Substitutions in a minibinder against a DUF7713 domain-containing protein

The target was a DUF7713 domain-containing protein from unclassified Elusimicrobiota, possibly a single domain of it.

Target sequence: MPRPRLRTVTLDEVKITRDGDYAIFRYVDPSMGGGMDLKVGPRVKTMTFDELVELHNDIVRERLALAAHYKHEAIEIVGGPQIEYSEQCCQWVPRGDVLRCIVTWRDGEPAIEIDDTELKLREFGEMLSTHEGWGMRVVFVPEGELQKTPKIKVSTGKRERSDGGTRSGQ

Starting binder sequence: ETVEEIADEIVIIFYSSGDRLSRARREELARRAGRRANALVIILPDGRVVLLPMRRAQLAEEIREMLRRIARRLLS

A model of the two together, with the target as the first chain:
């Protein structure tokens, strides 16, 4: 299933129910995602469905605006731990936006070593959830080059091998 | 109620799939989120629950401002 595309809706595009202090939104088109539960408080009982749709759409607009307006500079932690364990979230979390890792093997399966901590692949995947909705570019480097900014050469996707012509440089 | 009090109570849960939480589980998450001003929760397709961590101070402040704007709309 493709990743949900969050967008505003009309009343016909969403089913709304009330459950206690929550408004429950479920989309007619499942490609928009699984829905939203919004805790509004007791006033949910007196809000009309039109008002609830407007509130839903305000939240969607705010989330989209945050994503569009947030000026990101990736933070790389140097000289200290790159990850830490969050007791509140019961998982490892990155301290910055760049991870220098070694791909390893442990107990018959892949693992990721970060600093002096070895994460099982499930633990690494759980850690990625702190950046849900973000893009991630993965660059494989030799172990000895882990501390260097990688050089990246762009390829146009096709190697010249079949025509017998002279191979030009990249 | 003040804007801050309402903002503390707002919880927004997005679902990647059609799975739903029981009422009891939803209230547990609301308590955890409210204590940390962490109002954005993602439910993964396999049912795991992710609270967006607030360790990124700039992002946490922007989410808090979003909650304040929502709270002001509820008061209007």
């Amino acid at each position: 299933m493709p990743r949900p595309r969050l967008r505003t809706v009309t009343l016909d595009e969403v089913k709304i129910t009330r459950d206690g202090d929550y408004a429950i939104f479920r989309y007619v088109d499942p490609s928009m995602g699984g829905g939203m539960d919004l805790k509004v408080g007791p006033r949910v009982k007196t809000m009309t469905f039109d008002e609830l749709v407007e509130l839903h759409n305000d939240i969607v607009r705010e989330r989209l605006a945050l994503a569009a307006h947030y000026k990101h500079e990736a933070i790389e932690i140097v000289g200290g731990p790159q990850i830490e364990y969050s007791e509140q979230c019961c998982q490892w979390v990155p301290r910055g936006d760049v991870l220098r890792c070694i791909v390893t093997w442990r107990d018959g399966e892949p693992a990721i070593e970060i600093d002096d901590t070895e994460l099982k692949l499930r633990e690494f995947g759980e850690m990625l959830s702190t950046h849900e909705g973000w893009g991630m570019r993965v660059v494989f480097v030799p172990e000895g080059e882990l501390q260097k900014t990688p050089k990246i050469k762009v390829s146009t996707g096709k190697r010249e091998r079949s025509d017998g012509g002279t191979r030009s440089g990249q | 109620e003040t804007v801050e009090e309402i903002a503390d109570e707002i919880v927004i849960i997005f679902y990647s799939s059609g799975d739903r939480l029981s009422r009891a589980r939803r209230e547990e998450l609301a308590r955890r989120a409210g204590r940390r001003a962490n109002a954005l929760v993602i439910i993964l397709p396999d049912g795991r629950v992710v609270l967006l961590p607030m360790r990124r101070a700039q992002l946490a402040e922007e989410i808090r401002e979003m909650l304040r704007r929502i709270a002001r709309r509820l008061l209007s």

All structures and binding outcomes here were predicted by computation, and none was measured.

Mutant 1. R26K, in the binder's second helix, was predicted to be tolerated. The arginine had formed salt bridges with target D19 and D37 and rested against target Y22, whereas the lysine held no lasting contact. Why that loss cost so little was unclear. The starting design remained the parent sequence.

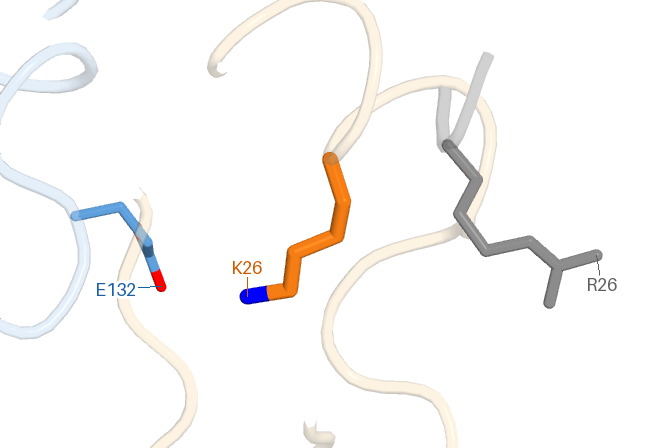
R26K near target E132, with the old binder overlaid on the new pose, the old side chain gray, the new one orange and target residues blue. Dashes in these pictures mark polar contacts in a single prediction; the discussion ignores those that don't recur across predictions.

Mutant 2. R55N, in a binder loop, raised predicted affinity. The arginine's salt bridge to target E84 gave way to an asparagine that only grazed target E84 and V93, while neighboring binder M54 gained packing against target T130. A shorter side chain may have let the loop settle closer. This mutant became the parent sequence.

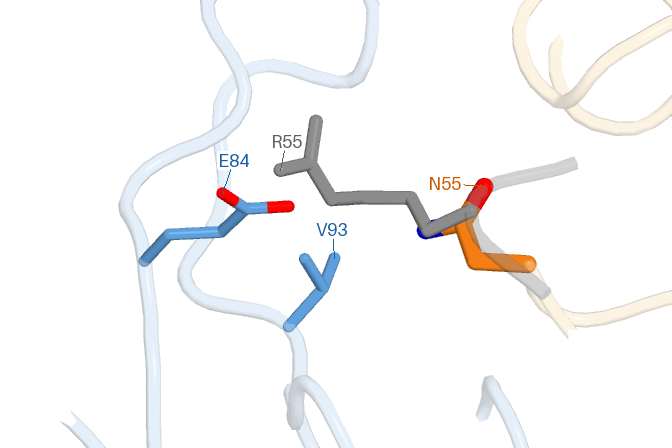
R55N with target E84 and V93.

Mutant 3. With F14L, in the binder's first strand, predicted affinity was essentially unchanged. Phenylalanine had packed against target L6, M36 and R63, and leucine reached only M36. Hydrophobic contact with that methionine was perhaps enough. The substitution was not kept.

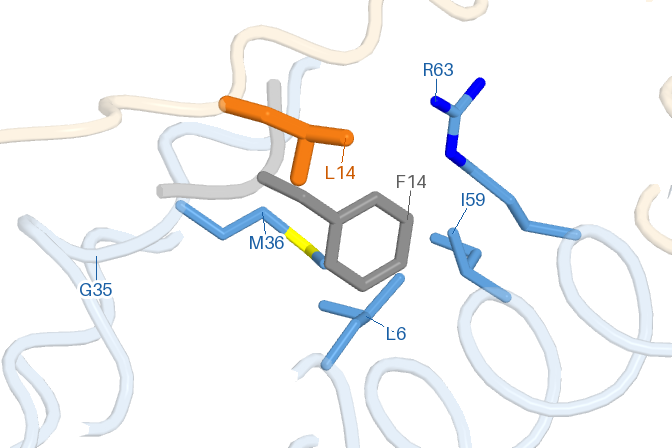
F14L with target L6, G35, M36, I59 and R63.

Mutant 4. E27S, in the second helix, was predicted to be damaging and was dropped. The glutamate had only brushed target Y22 and K39, and serine made no persistent contact. Removing a negative charge near that lysine may have mattered, although such faint contacts explained little.

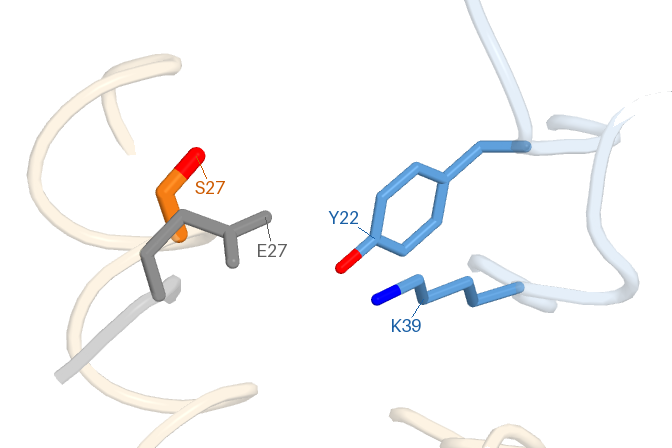
E27S with target Y22 and K39.

Mutant 5. Predicted affinity was far lower with I12H, in the first strand. Isoleucine had packed against target M36 and I59, while histidine retained only I59, and binder M54 also lost target T130. A polar ring probably suited this hydrophobic patch poorly. The parent sequence kept I12.

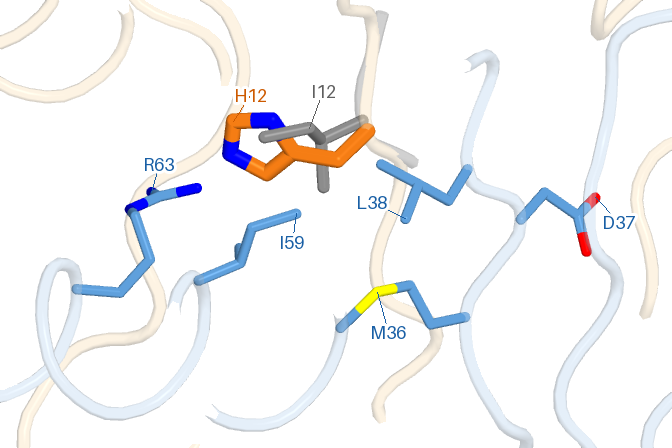
I12H with target M36, D37, L38, I59 and R63.

Mutant 6. The loop substitutions I10V and N55D together lowered predicted affinity and were discarded. Valine grazed target L38 and K39 as isoleucine had. Aspartate lost the asparagine's light contacts with target E84 and V93, and binder M54 left target T130. Repulsion from E84 was plausible, but neither substitution was tested alone.

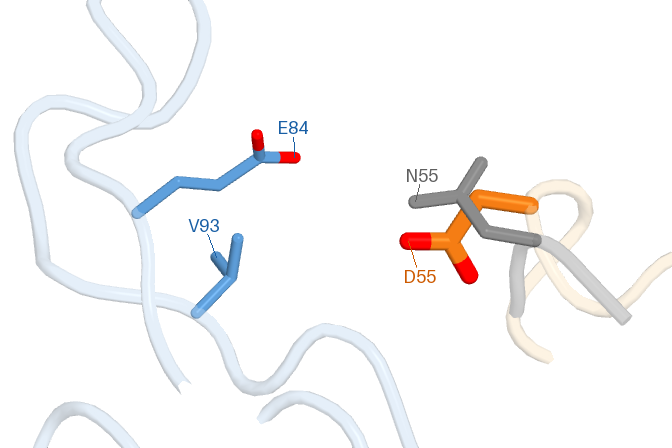
N55D with target E84 and V93.

Mutant 7. V49P, in the third strand, was predicted to be advantageous. Valine had made no regular target contact, and proline merely brushed target C89, but adjacent binder R48 gained a hydrogen bond to target Q91. Proline restricts the backbone and may have helped position its neighbor. This mutant became the parent sequence.

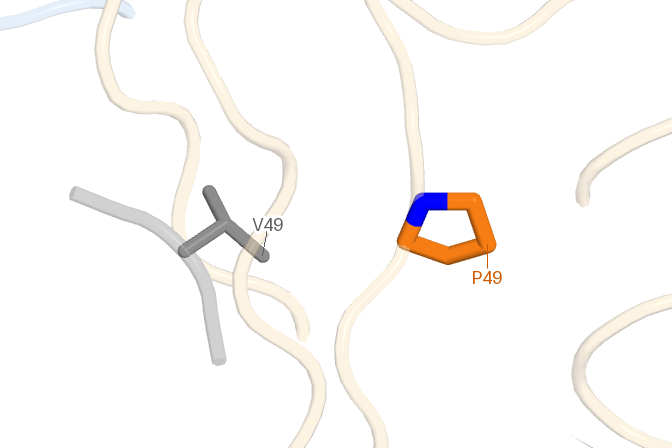
V49P, with the old binder overlaid on the new pose and no target residue near enough to draw.

Mutant 8. M66L and I70E, both in the third helix, were predicted to be severely damaging as a pair. Binder M66 had lain against target E62, and binder I70 against target I59. The mutant could not be placed reliably on the target, so its contacts were unknown. A charge beside hydrophobic I59 was a likely cause, though the leucine could have contributed. Neither was retained.

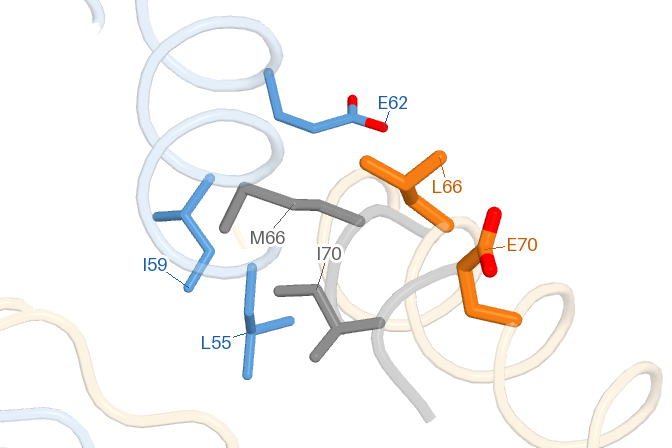
M66L and I70E overlaid on the earlier pose, with target L55, I59 and E62.

Mutant 9. Y15H, in the first strand, was predicted to be tolerated. Histidine preserved the tyrosine's backbone hydrogen bonds to target G34 and G35 and its hydrogen bond to target D37, but lost packing against target R26, and the pose shifted. Either ring, each able to donate a hydrogen bond, seemed to serve. The parent sequence stayed the same.

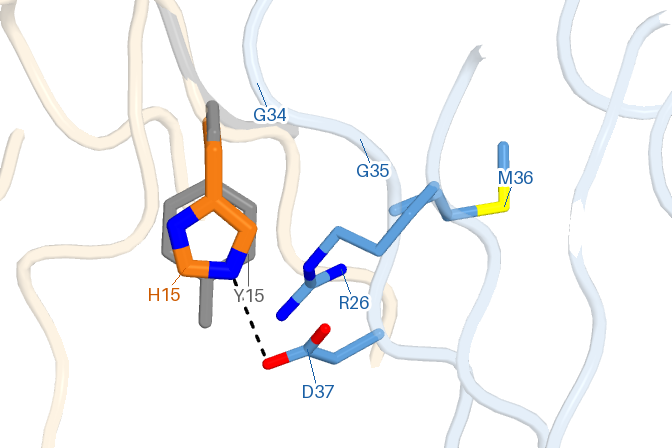
Y15H with target R26, G34, G35, M36 and D37, the old binder overlaid on the new pose.

Mutant 10. Predicted affinity was higher with E27D in the second helix and R73K in the third. Aspartate hydrogen-bonded to target Y22, which glutamate had only brushed, and lysine kept the arginine's salt bridge to target D58. Binder R20 gained a salt bridge to target D37 as binder R26 lost its own. The new hydrogen bond may have helped, but the two effects could not be separated. Both substitutions entered the parent sequence.

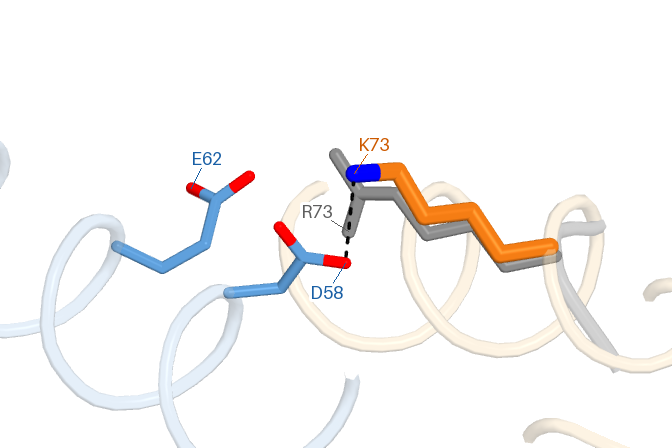
R73K with target D58 and E62.

Mutant 11. Combining the loop substitutions R20D and R56N left predicted affinity about level. Binder D20 turned a like-charge encounter with target R26 into a salt bridge, but gave up the arginine's bonds to target G34 and D37. Binder R56 had engaged target D97, T130 and H131, whereas asparagine made just a hydrogen bond to D97. Gains and losses may have balanced, and the pair was not carried forward.

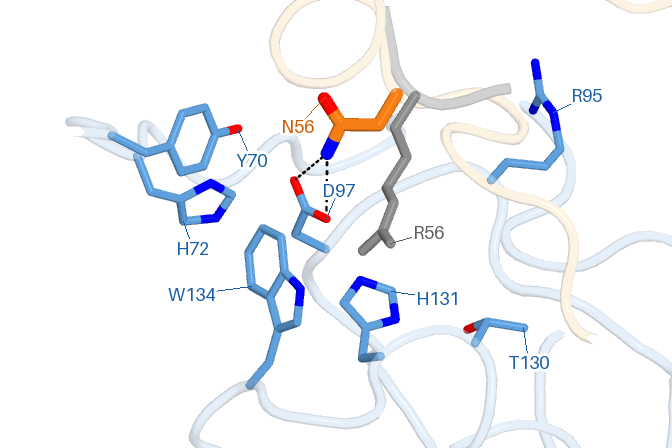
R56N with target Y70, H72, R95, D97, T130, H131 and W134.

Mutant 12. R26K, now made in the updated parent sequence, was predicted to be damaging. Lysine still packed against target Y22 and D37, but its salt bridge went to D37 instead of target D19. Binder R20 lost its bridge to D37, and binder S17 its backbone bond to target G34. Competition for D37, which R20 had not bridged at the time of mutant 1, might explain the differing outcomes. Arginine was retained.

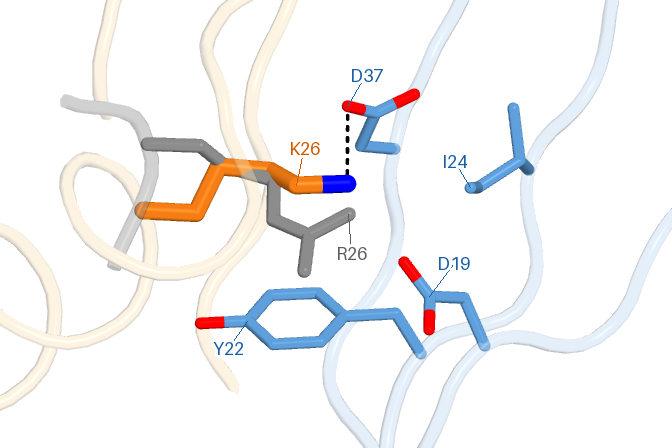
R26K with target D19, Y22, I24 and D37.

Mutant 13. L44V in the second strand, together with K73Y in the third helix, gave much lower predicted affinity. Valine lost the leucine's faint contacts with target S129 and E132. Tyrosine packed against target M47 in place of the salt bridge to target D58, and the pose moved. Losing a positive charge that both arginine and lysine had supplied was a reasonable explanation, though L44V may have shared the cost. Both were dropped.

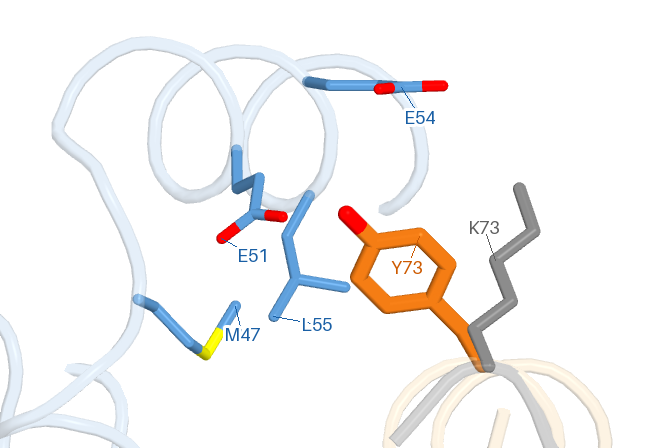
K73Y with target M47, E51, E54 and L55, the old binder overlaid on the new pose.

Mutant 14. V11E, in the first strand, was predicted to be strongly damaging and was set aside. Glutamate kept the valine's backbone bond and packing with target K39 and added a hydrogen bond to target Y22. However, binder I6 lost target R43, and binder R20 lost target G34 and D37. Glutamate favors strands less than valine does and may have unsettled this stretch.

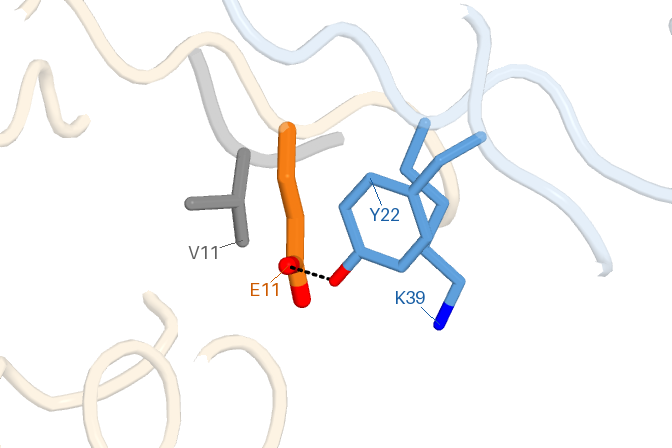
V11E with target Y22 and K39.

Mutant 15. Predicted affinity fell steeply with R26Y, in the second helix. Tyrosine lost the arginine's salt bridge to target D19 and only skimmed target Y22. The pose shifted, and binder D27 lost its hydrogen bond to Y22. A bulky, neutral ring probably fitted poorly between target D19 and D37. The parent sequence was unchanged.

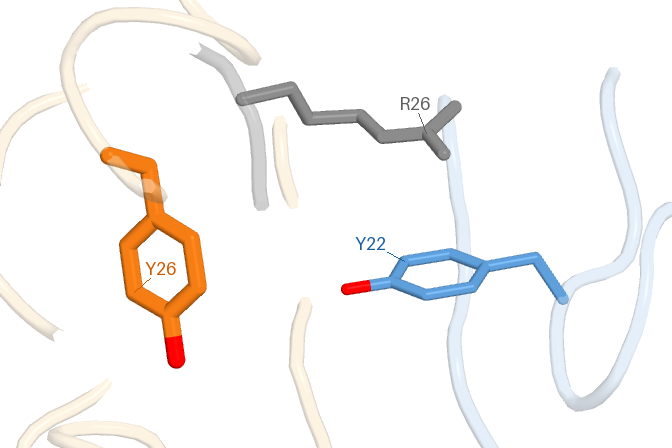
R26Y with target Y22, the old binder overlaid on the new pose.

Mutant 16. The loop substitution R56N, on its own, was predicted to be advantageous. The arginine's contacts with target D97, T130 and H131 were replaced by a hydrogen bond to target Y70. Binder L59 gained packing against Y70, and binder I42 against target R63, so the smaller residue may have allowed a closer fit. This also suggested that R20D had offset the benefit in mutant 11. R56N was kept.

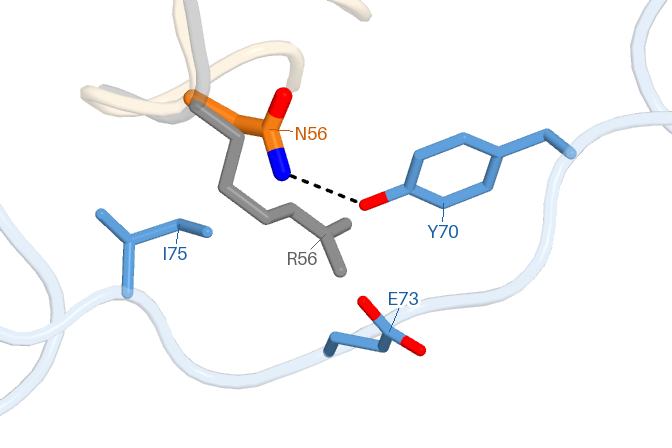
R56N with target Y70, E73 and I75, the old binder overlaid on the new pose.

Mutant 16 was the best design overall, carrying E27D, V49P, R55N, R56N and R73K. Its predicted affinity was far higher than that of the starting design, and its interface was modelled with confidence.

Final binder sequence: ETVEEIADEIVIIFYSSGDRLSRARRDELARRAGRRANALVIILPDGRPVLLPMNNAQLAEEIREMLRRIARKLLS

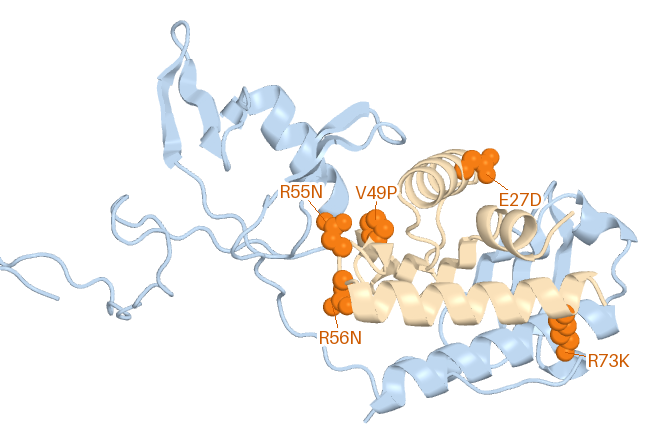
The final complex, with the target pale blue, the binder pale orange and side chains that differ from the start as orange spheres.

The predictions favored a binder whose residues 11 to 17 paired, backbone to backbone, with the target strand from G34 to K39. In that stretch they preferred valine at 11 and isoleucine at 12, against target M36 and I59, while accepting leucine at 14 and histidine at 15. The binder's third helix supplied further hydrophobic packing, with I70 on target I59, L59 on target L66 and Y70, and the never-varied L74 on target V40 and M47.

Around this core, the models favored arginine at binder position 26 facing target D19, arginine at 20 near target D37, an acidic residue at 27 beside target Y22, and a positive charge at 73 facing target D58. The evidence for 20 and 73 came from paired substitutions. Proline was preferred at 49, and asparagine outperformed arginine at 55 and 56 despite the salt bridges lost. The predictions argued against histidine at 12, glutamate at 11, tyrosine at 26 and serine at 27 and, less certainly, against acidic residues at 55 or 70 and tyrosine at 73.